The surface covered by this nanobody was mostly helical, rich in alanine and other nonpolar residues, and interspersed with loops and charged side chains. It belonged to the toxin component of a Fic family toxin-antitoxin system from Streptomycetaceae.

Target sequence: MDPHIDVSWILQVAELAGAGDPAPDDYGVPVAACARHRAELLEQPVYDGPYTRAAALVHTLGRCRWLEHSNLAVAAATGVMYLEASGITVKPAHEHATALRDLLLTPACTARDIASLLRTWPTT

Starting nanobody: EVQLVESGGGLVQPGRSLTLSCAASGFTIGDFITGWYRQAPGKQRELVAAIFADFTSYADSVKGRFTISRDNAKNSIYLQMNSLRPEDTALYYCAAINVARGLHYWGQGTQVTVSS

The predicted pose of the binder on its target:
């Protein structure tokens, strides 16, 4: 089953992963993330499969600043929890988290780059 | 059989340090967003530090002084509290939440009192 998440799901993650209750600056960003991960073109999914859909969420939430702080933590938590809802439990170590952080800070970062990275994360 | 058990609280002088520990049983702590909340008398509970997949976040009031960490082998999280102030006096709880599964687990709390 391919889960579709909504803004309330993302806001719940933000409340749990964003210590100090960072105020949202731009609610349009989680709205866009939700629209993006379920997007279709000519009745075909733009992001086909759990890793590409997780990457669409992570890319939008991590690169479009919408919280006072903790945007990267919330983006990462959203992606990992989406994979879990899709039946994939990833077990990133410190170096995997660092690589994702560095990738999100790279100017040329794409959702495809993030999906490729997430696929390398251990699941055992 | 699910439990979160806090330890390490106590009475300390301002400027000193404490380490809080939270041991999980009945579930794998690394699969959850985990963190430390505190509640001072007459105040609302606040999330002071959180950790997930080695991403960390901190409340502004503790940033630079407190450090959260996770040890998956011991199924535990920790809060290193340095440069303690009287304003840090509170009951400290750990929590573990998995949004995908709708699971929310809370500890009983450990008291931290910072006083001369």
């Amino acid at each position: 089953m391919d889960p579709h998440i909504d803004v309330s799901w993302i806001l719940q993650v933000a409340e749990l992963a964003g210590a100090g209750d960072p105020a949202p600056d731009d609610y349009g960003v989680p709205v866009a993330a939700c629209a993006r991960h379920r997007a279709e073109l000519l009745e075909q999914p733009v992001y086909d499969g759990p890793y590409t859909r997780a990457a669409a969420l992570v890319h939008t939430l991590g690169r479009c600043r919408w919280l006072e702080h903790s945007n990267l933590a919330v983006a990462a938590a959203t992606g990992v929890m989406y994979l879990e809802a899709s039946g994939i439990t990833v077990k990133p170590a410190h170096e995997h988290a660092t690589a994702l952080r560095d990738l999100l800070l790279t100017p040329a970062c794409t959702a495809r780059d993030i999906a490729s990275l997430l696929r390398t994360w251990p699941t055992t | 059989e699910v439990q979160l058990v806090e330890s390490g609280g106590g009475l300390v002088q301002p400027g000193r340090s404490l380490t809080l520990s939270c041991a999980a049983s009945g579930f794998t702590i690394g699969d959850f967003i985990t963190g430390w909340y505190r509640q001072a008398p007459g105040k609302q509970r606040e999330l002071v530090a959180a950790i997930f997949a080695d991403f960390t976040s901190y409340a502004d009031s503790v940033k630079g002084r407190f450090t959260i960490s996770r040890d998956n082998a011991k199924n535990s999280i920790y809060l290193q509290m340095n440069s303690l102030r009287p304003e840090d006096t509170a009951l400290y709880y750990c929590a573990a939440i998995n949004v995908a599964r709708g699971l929310h687990y809370w500890g009983q709390g450990t008291q931290v009192t910072v006083s001369s």

Residues are numbered sequentially along each chain, not by an antibody convention. All structures and substitution effects came from computation rather than experiment.

The first mutant, Ala50→Phe + Phe55→Ile, scored far below the starting design. In the binder's CDR2, Ala50 had rested on target Ala17, while Phe55 had covered target Ala73, Ala76, Ala97 and Arg101. The mutant could not be placed reliably; crowding at position 50, loss of the ring at 55, or both may have been responsible.

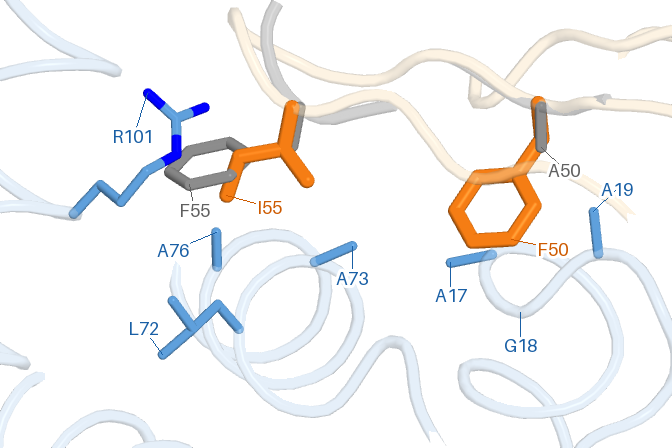
Ala50→Phe + Phe55→Ile overlaid on the earlier pose, with old side chains gray, new ones orange and target residues, including Ala17, Ala73 and Ala76, blue. These views use one predicted model apiece and draw its polar contacts as dashes; only those that persist from model to model count as bonds in the text.

Thr56→Pro was predicted to destabilize the complex. This CDR2 threonine had made no lasting contact with the target, yet its replacement left the pose uncertain. Proline restricts the backbone and may have distorted the loop between two contacting residues.

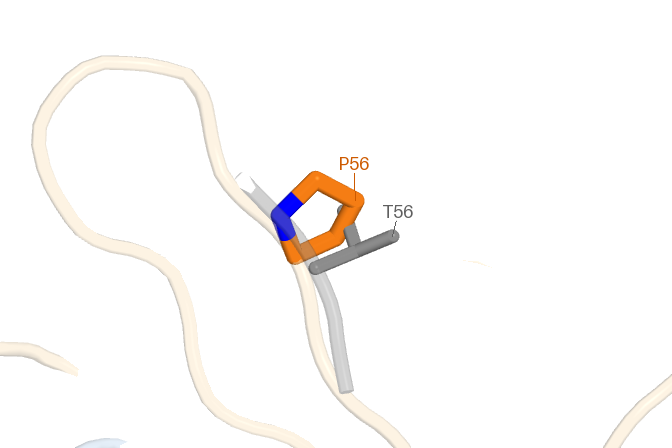
Thr56→Pro, with no target residue near enough to be drawn.

With Ser57→Gly + Tyr58→Asn, the modelled interaction got weaker. In CDR2, Ser57 had hydrogen-bonded to the backbone of target Ala17 and Ala19, whereas Tyr58 had only grazed target Ala19 and His69. No dependable pose emerged. Trading serine's hydroxyl for glycine's flexibility was a plausible cause, but the substitutions were not tested apart.

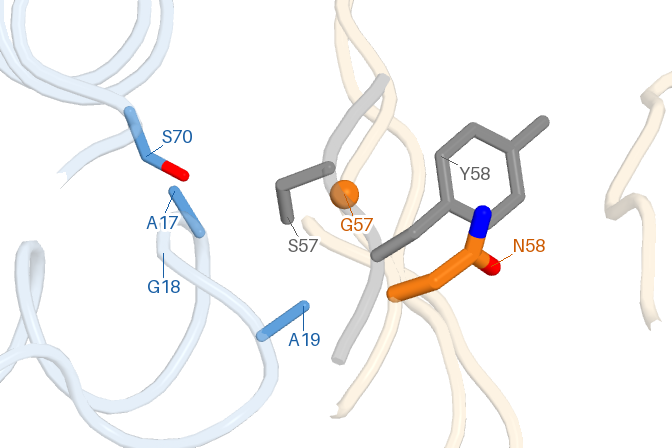
Ser57→Gly + Tyr58→Asn beside target Ala17, Gly18, Ala19 and Ser70.

The predicted effect of Asn98→Thr was strongly negative. This CDR3 asparagine had lain against target Met81 and hydrogen-bonded to target Glu84. Shorter, β-branched threonine may have suited the loop poorly, although the mutant's placement was too uncertain to tell.

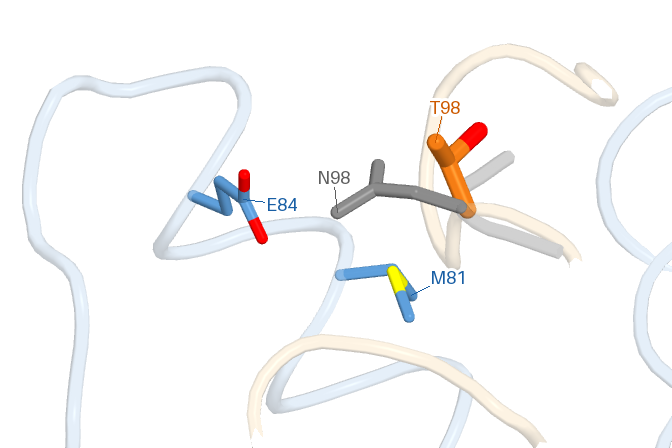
Asn98→Thr superimposed on the earlier pose near target Met81 and Glu84.

Asp31→Tyr + Arg101→Gly was expected to hurt greatly. Asp31 in CDR1 had formed a salt bridge with target Lys91, and the binder's Arg101 in CDR3 had brushed target Glu84. The mutant had no convincing pose, perhaps because of the bulky ring, the lost charges or a more flexible CDR3.

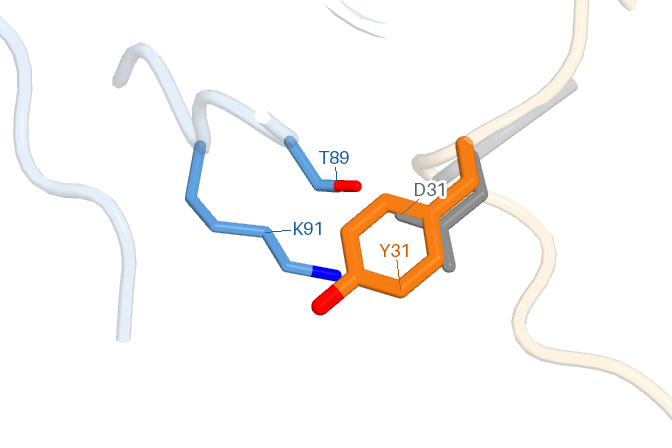
Asp31→Tyr overlaid on the earlier pose beside target Thr89 and Lys91.

Asp31→Asn + Thr34→Leu scored far above the starting design and became the best design so far. Position 31 exchanged its salt bridge for contact with target Val80 and a hydrogen bond to the backbone of target Val90, while binder Phe52 gained contact with target Ala76. Unlike aspartate, asparagine can donate a side-chain hydrogen bond, which may have suited this site. Neither residue at position 34 touched the target steadily, but leucine could have helped from within the nanobody, so neither substitution could take sole credit.

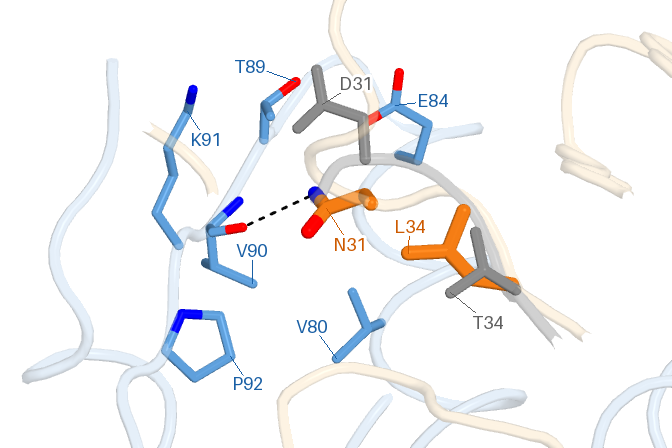
Asp31→Asn + Thr34→Leu with target residues including Val80, Val90 and Lys91.

On that background, Ile97→Ser was predicted to stabilize the complex, and it was carried forward. Both side chains at this CDR3 position lay against target Leu16, so the contacts did not explain the gain.

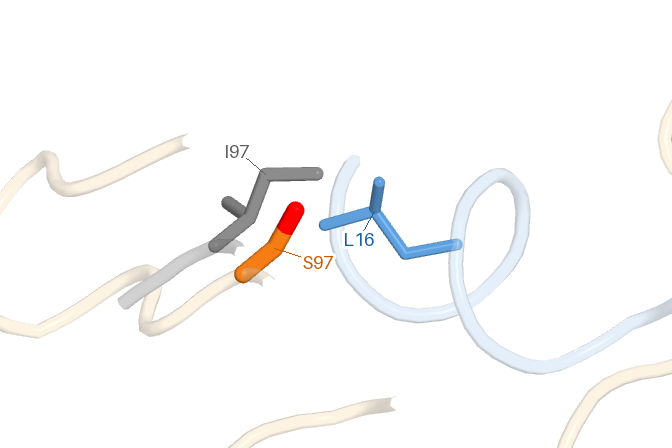
Ile97→Ser next to target Leu16.

Asn98→Ile + Arg101→His scored far below the best design so far. Binder Asn98 had contacted target Met81, and binder Arg101 had by now settled against target Glu84. Neither replacement held a steady contact. Binder Ser57 and Val99 picked up target Ala19 and Met81, respectively, but this apparently did not offset the losses.

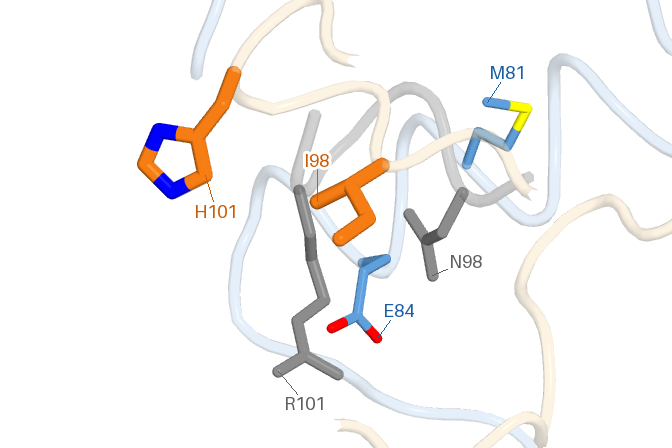
Asn98→Ile + Arg101→His near target Met81 and Glu84.

For Asp54→Ser + Asn98→Ile, the predicted effect was negative. In CDR2, Ser54 still touched target His94 but lacked the aspartate's hydrogen bond to it. Binder Ile98 lost the contact with target Met81 and only skimmed target Glu84, which formed a salt bridge with binder Arg101. Either substitution could have contributed, although the earlier mutants cast suspicion on position 98.

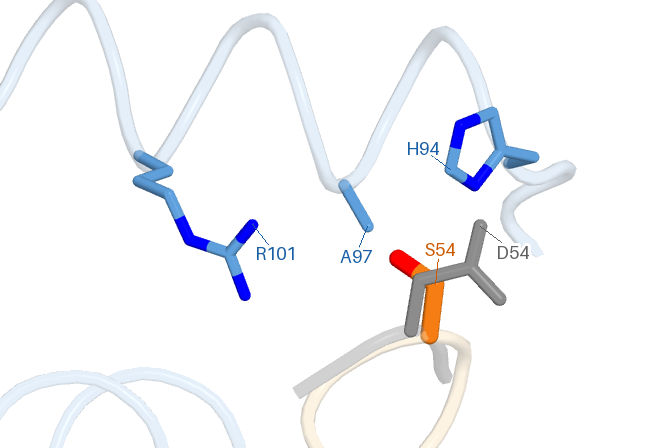
Asp54→Ser facing target His94, Ala97 and Arg101.

Asn31→Gln + Tyr58→Ile left the modelled interaction about the same and was not retained. The longer amide kept the hydrogen bond to the backbone of target Val90 while leaning on target Thr89 instead of Val80. Binder position 58 remained peripheral. Nearby, binder Ser57 traded its hydrogen bond to target Ala17 for one to Ser70, and binder Ala59 met target Ala19. Either amide thus seemed acceptable at position 31.

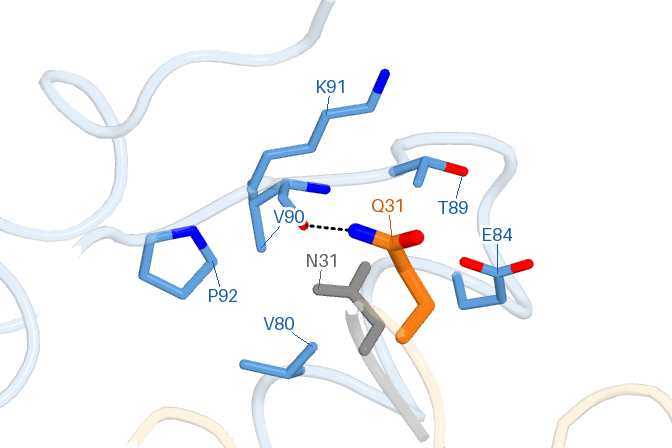
Asn31→Gln among target residues including Val80, Thr89 and Val90.

With Ala53→Ile, the modelled interaction got stronger, and the substitution was kept. The CDR2 alanine had scarcely reached target Ala97, whereas isoleucine nestled against both target Pro92 and Ala97, probably filling unused nonpolar space. Binder Asp54 also gained a salt bridge with target Arg101, and contact with target Met81 passed from binder Asn98 to Val99.

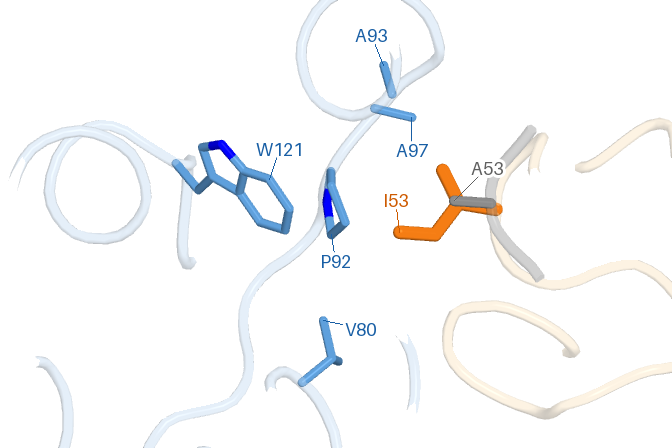
Ala53→Ile with target Val80, Pro92, Ala93, Ala97 and Trp121.

Asp54→Ser, now made alone, scored about level with the best design so far and was not adopted. Serine preserved the hydrogen bond to target His94, and binder Ile53 gained contact with target Ala93. Target Arg101 lost both its salt bridge and its contact with binder Phe55. This tolerance suggested that Asn98→Ile had caused the earlier pair's decline, though the background had since changed.

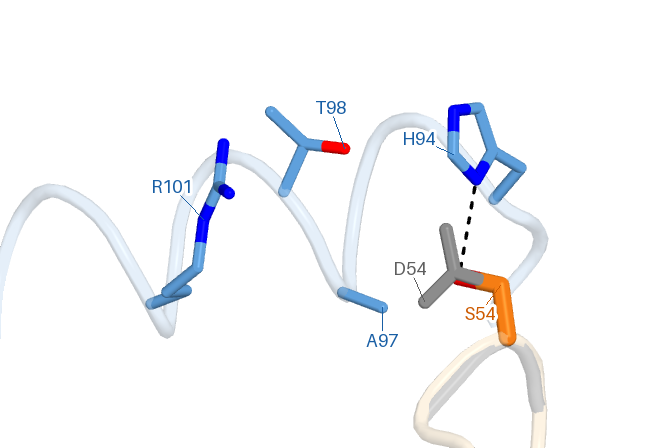
Asp54→Ser beside target His94, Ala97, Thr98 and Arg101.

The predicted effect of Asp54→Gly was roughly neutral, so aspartate stayed. Glycine gave up both the hydrogen bond and the salt bridge, making only glancing contact with target His94 and Ala97, while binder Asn98 regained target Met81. Those polar bonds apparently added little, perhaps because water competed for the same groups.

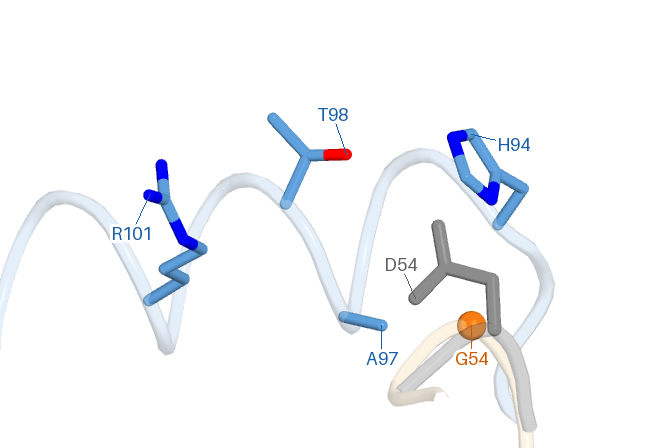
Asp54→Gly near target His94, Ala97, Thr98 and Arg101.

Phe52→Ser was predicted to destabilize the complex severely. The CDR2 ring had covered target Ala76, Ala77 and Val80, and without it no reliable pose was found. Small helical side chains leave room for a large hydrophobic partner, a role that serine probably could not fill.

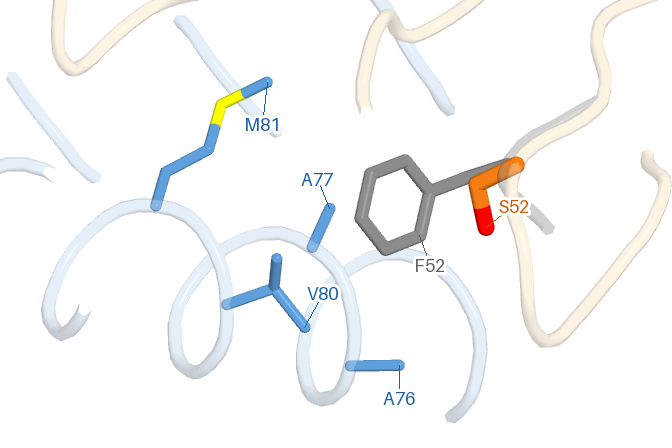
Phe52→Ser superimposed on the earlier pose with target Ala76, Ala77, Val80 and Met81.

Ile53→Trp was expected neither to help nor to hurt appreciably, and isoleucine was retained. Tryptophan kept the contacts with target Pro92 and Ala97 and extended to target Val80, Val90, His96 and Trp121, while binder Asp54 lost its salt bridge. The site accommodated the larger ring, but the contacts did not reveal why broader coverage brought no gain.

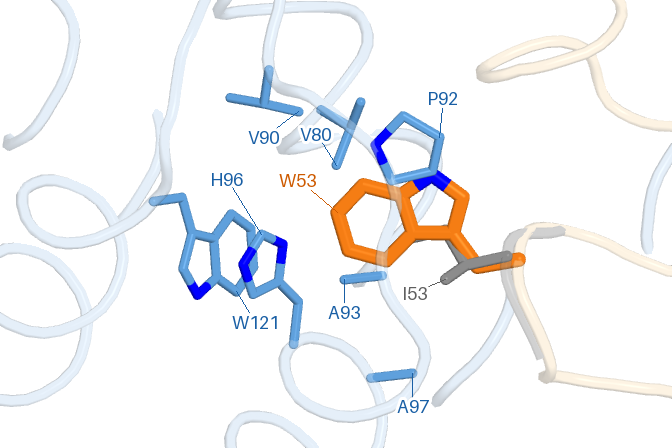
Ile53→Trp among target residues including Val80, Pro92, His96, Ala97 and Trp121.

Ile33→Gln scored about the same as the best design so far and was not kept. The CDR1 isoleucine had touched target Leu16, Ala17, Ala77 and Met81. Glutamine retained Leu16 and Ala77, reached target Val13 and hydrogen-bonded to its backbone. Binder Asn31 also gained a hydrogen bond to target Glu84, and binder Ile53 and Asn98 met target Ala93 and Met81, respectively. These additions may have balanced the lost nonpolar contacts.

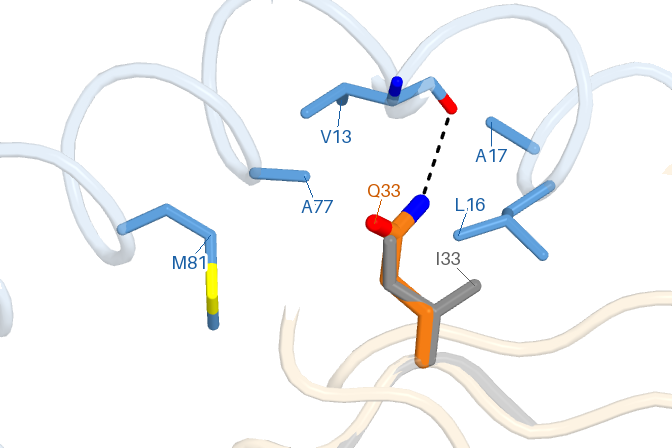
Ile33→Gln beside target Val13, Leu16, Ala17, Ala77 and Met81.

The best design overall carried Asp31→Asn + Thr34→Leu + Ala53→Ile + Ile97→Ser. It scored far above the starting design, and its interface was predicted with confidence.

Final nanobody: EVQLVESGGGLVQPGRSLTLSCAASGFTIGNFILGWYRQAPGKQRELVAAIFIDFTSYADSVKGRFTISRDNAKNSIYLQMNSLRPEDTALYYCAASNVARGLHYWGQGTQVTVSS

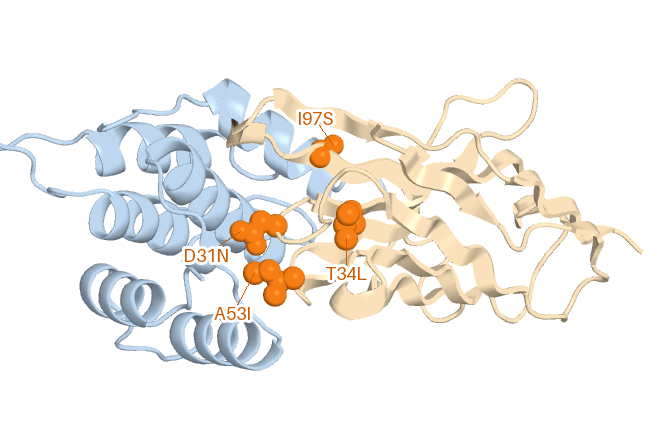
The whole final complex, with the target pale blue, the binder pale orange and the side chains that differ from the start as orange spheres.

Against this target, the predictions favored a hydrophobic CDR2, with Phe52 over target Ala76, Ala77 and Val80, and a nonpolar residue larger than alanine, either isoleucine or tryptophan, at binder position 53. Binder Phe55, Ala50, Leu47, Val99 and Ala100 extended the nonpolar contact, although none was varied alone. Among the binder's polar residues, the predictions favored asparagine at 98 and serine over isoleucine at 97. Paired substitutions also supported an amide at 31, accompanied by Leu34, and serine at 57, with the amide and the serine each bonding to the target backbone. Binder position 54 tolerated serine or glycine, and position 33 tolerated glutamine. The changes to avoid were a small polar residue at 52, proline at 56, β-branched residues at 98 and, less certainly, bulky rings at 31 or 50 and replacement of the binder's Arg101.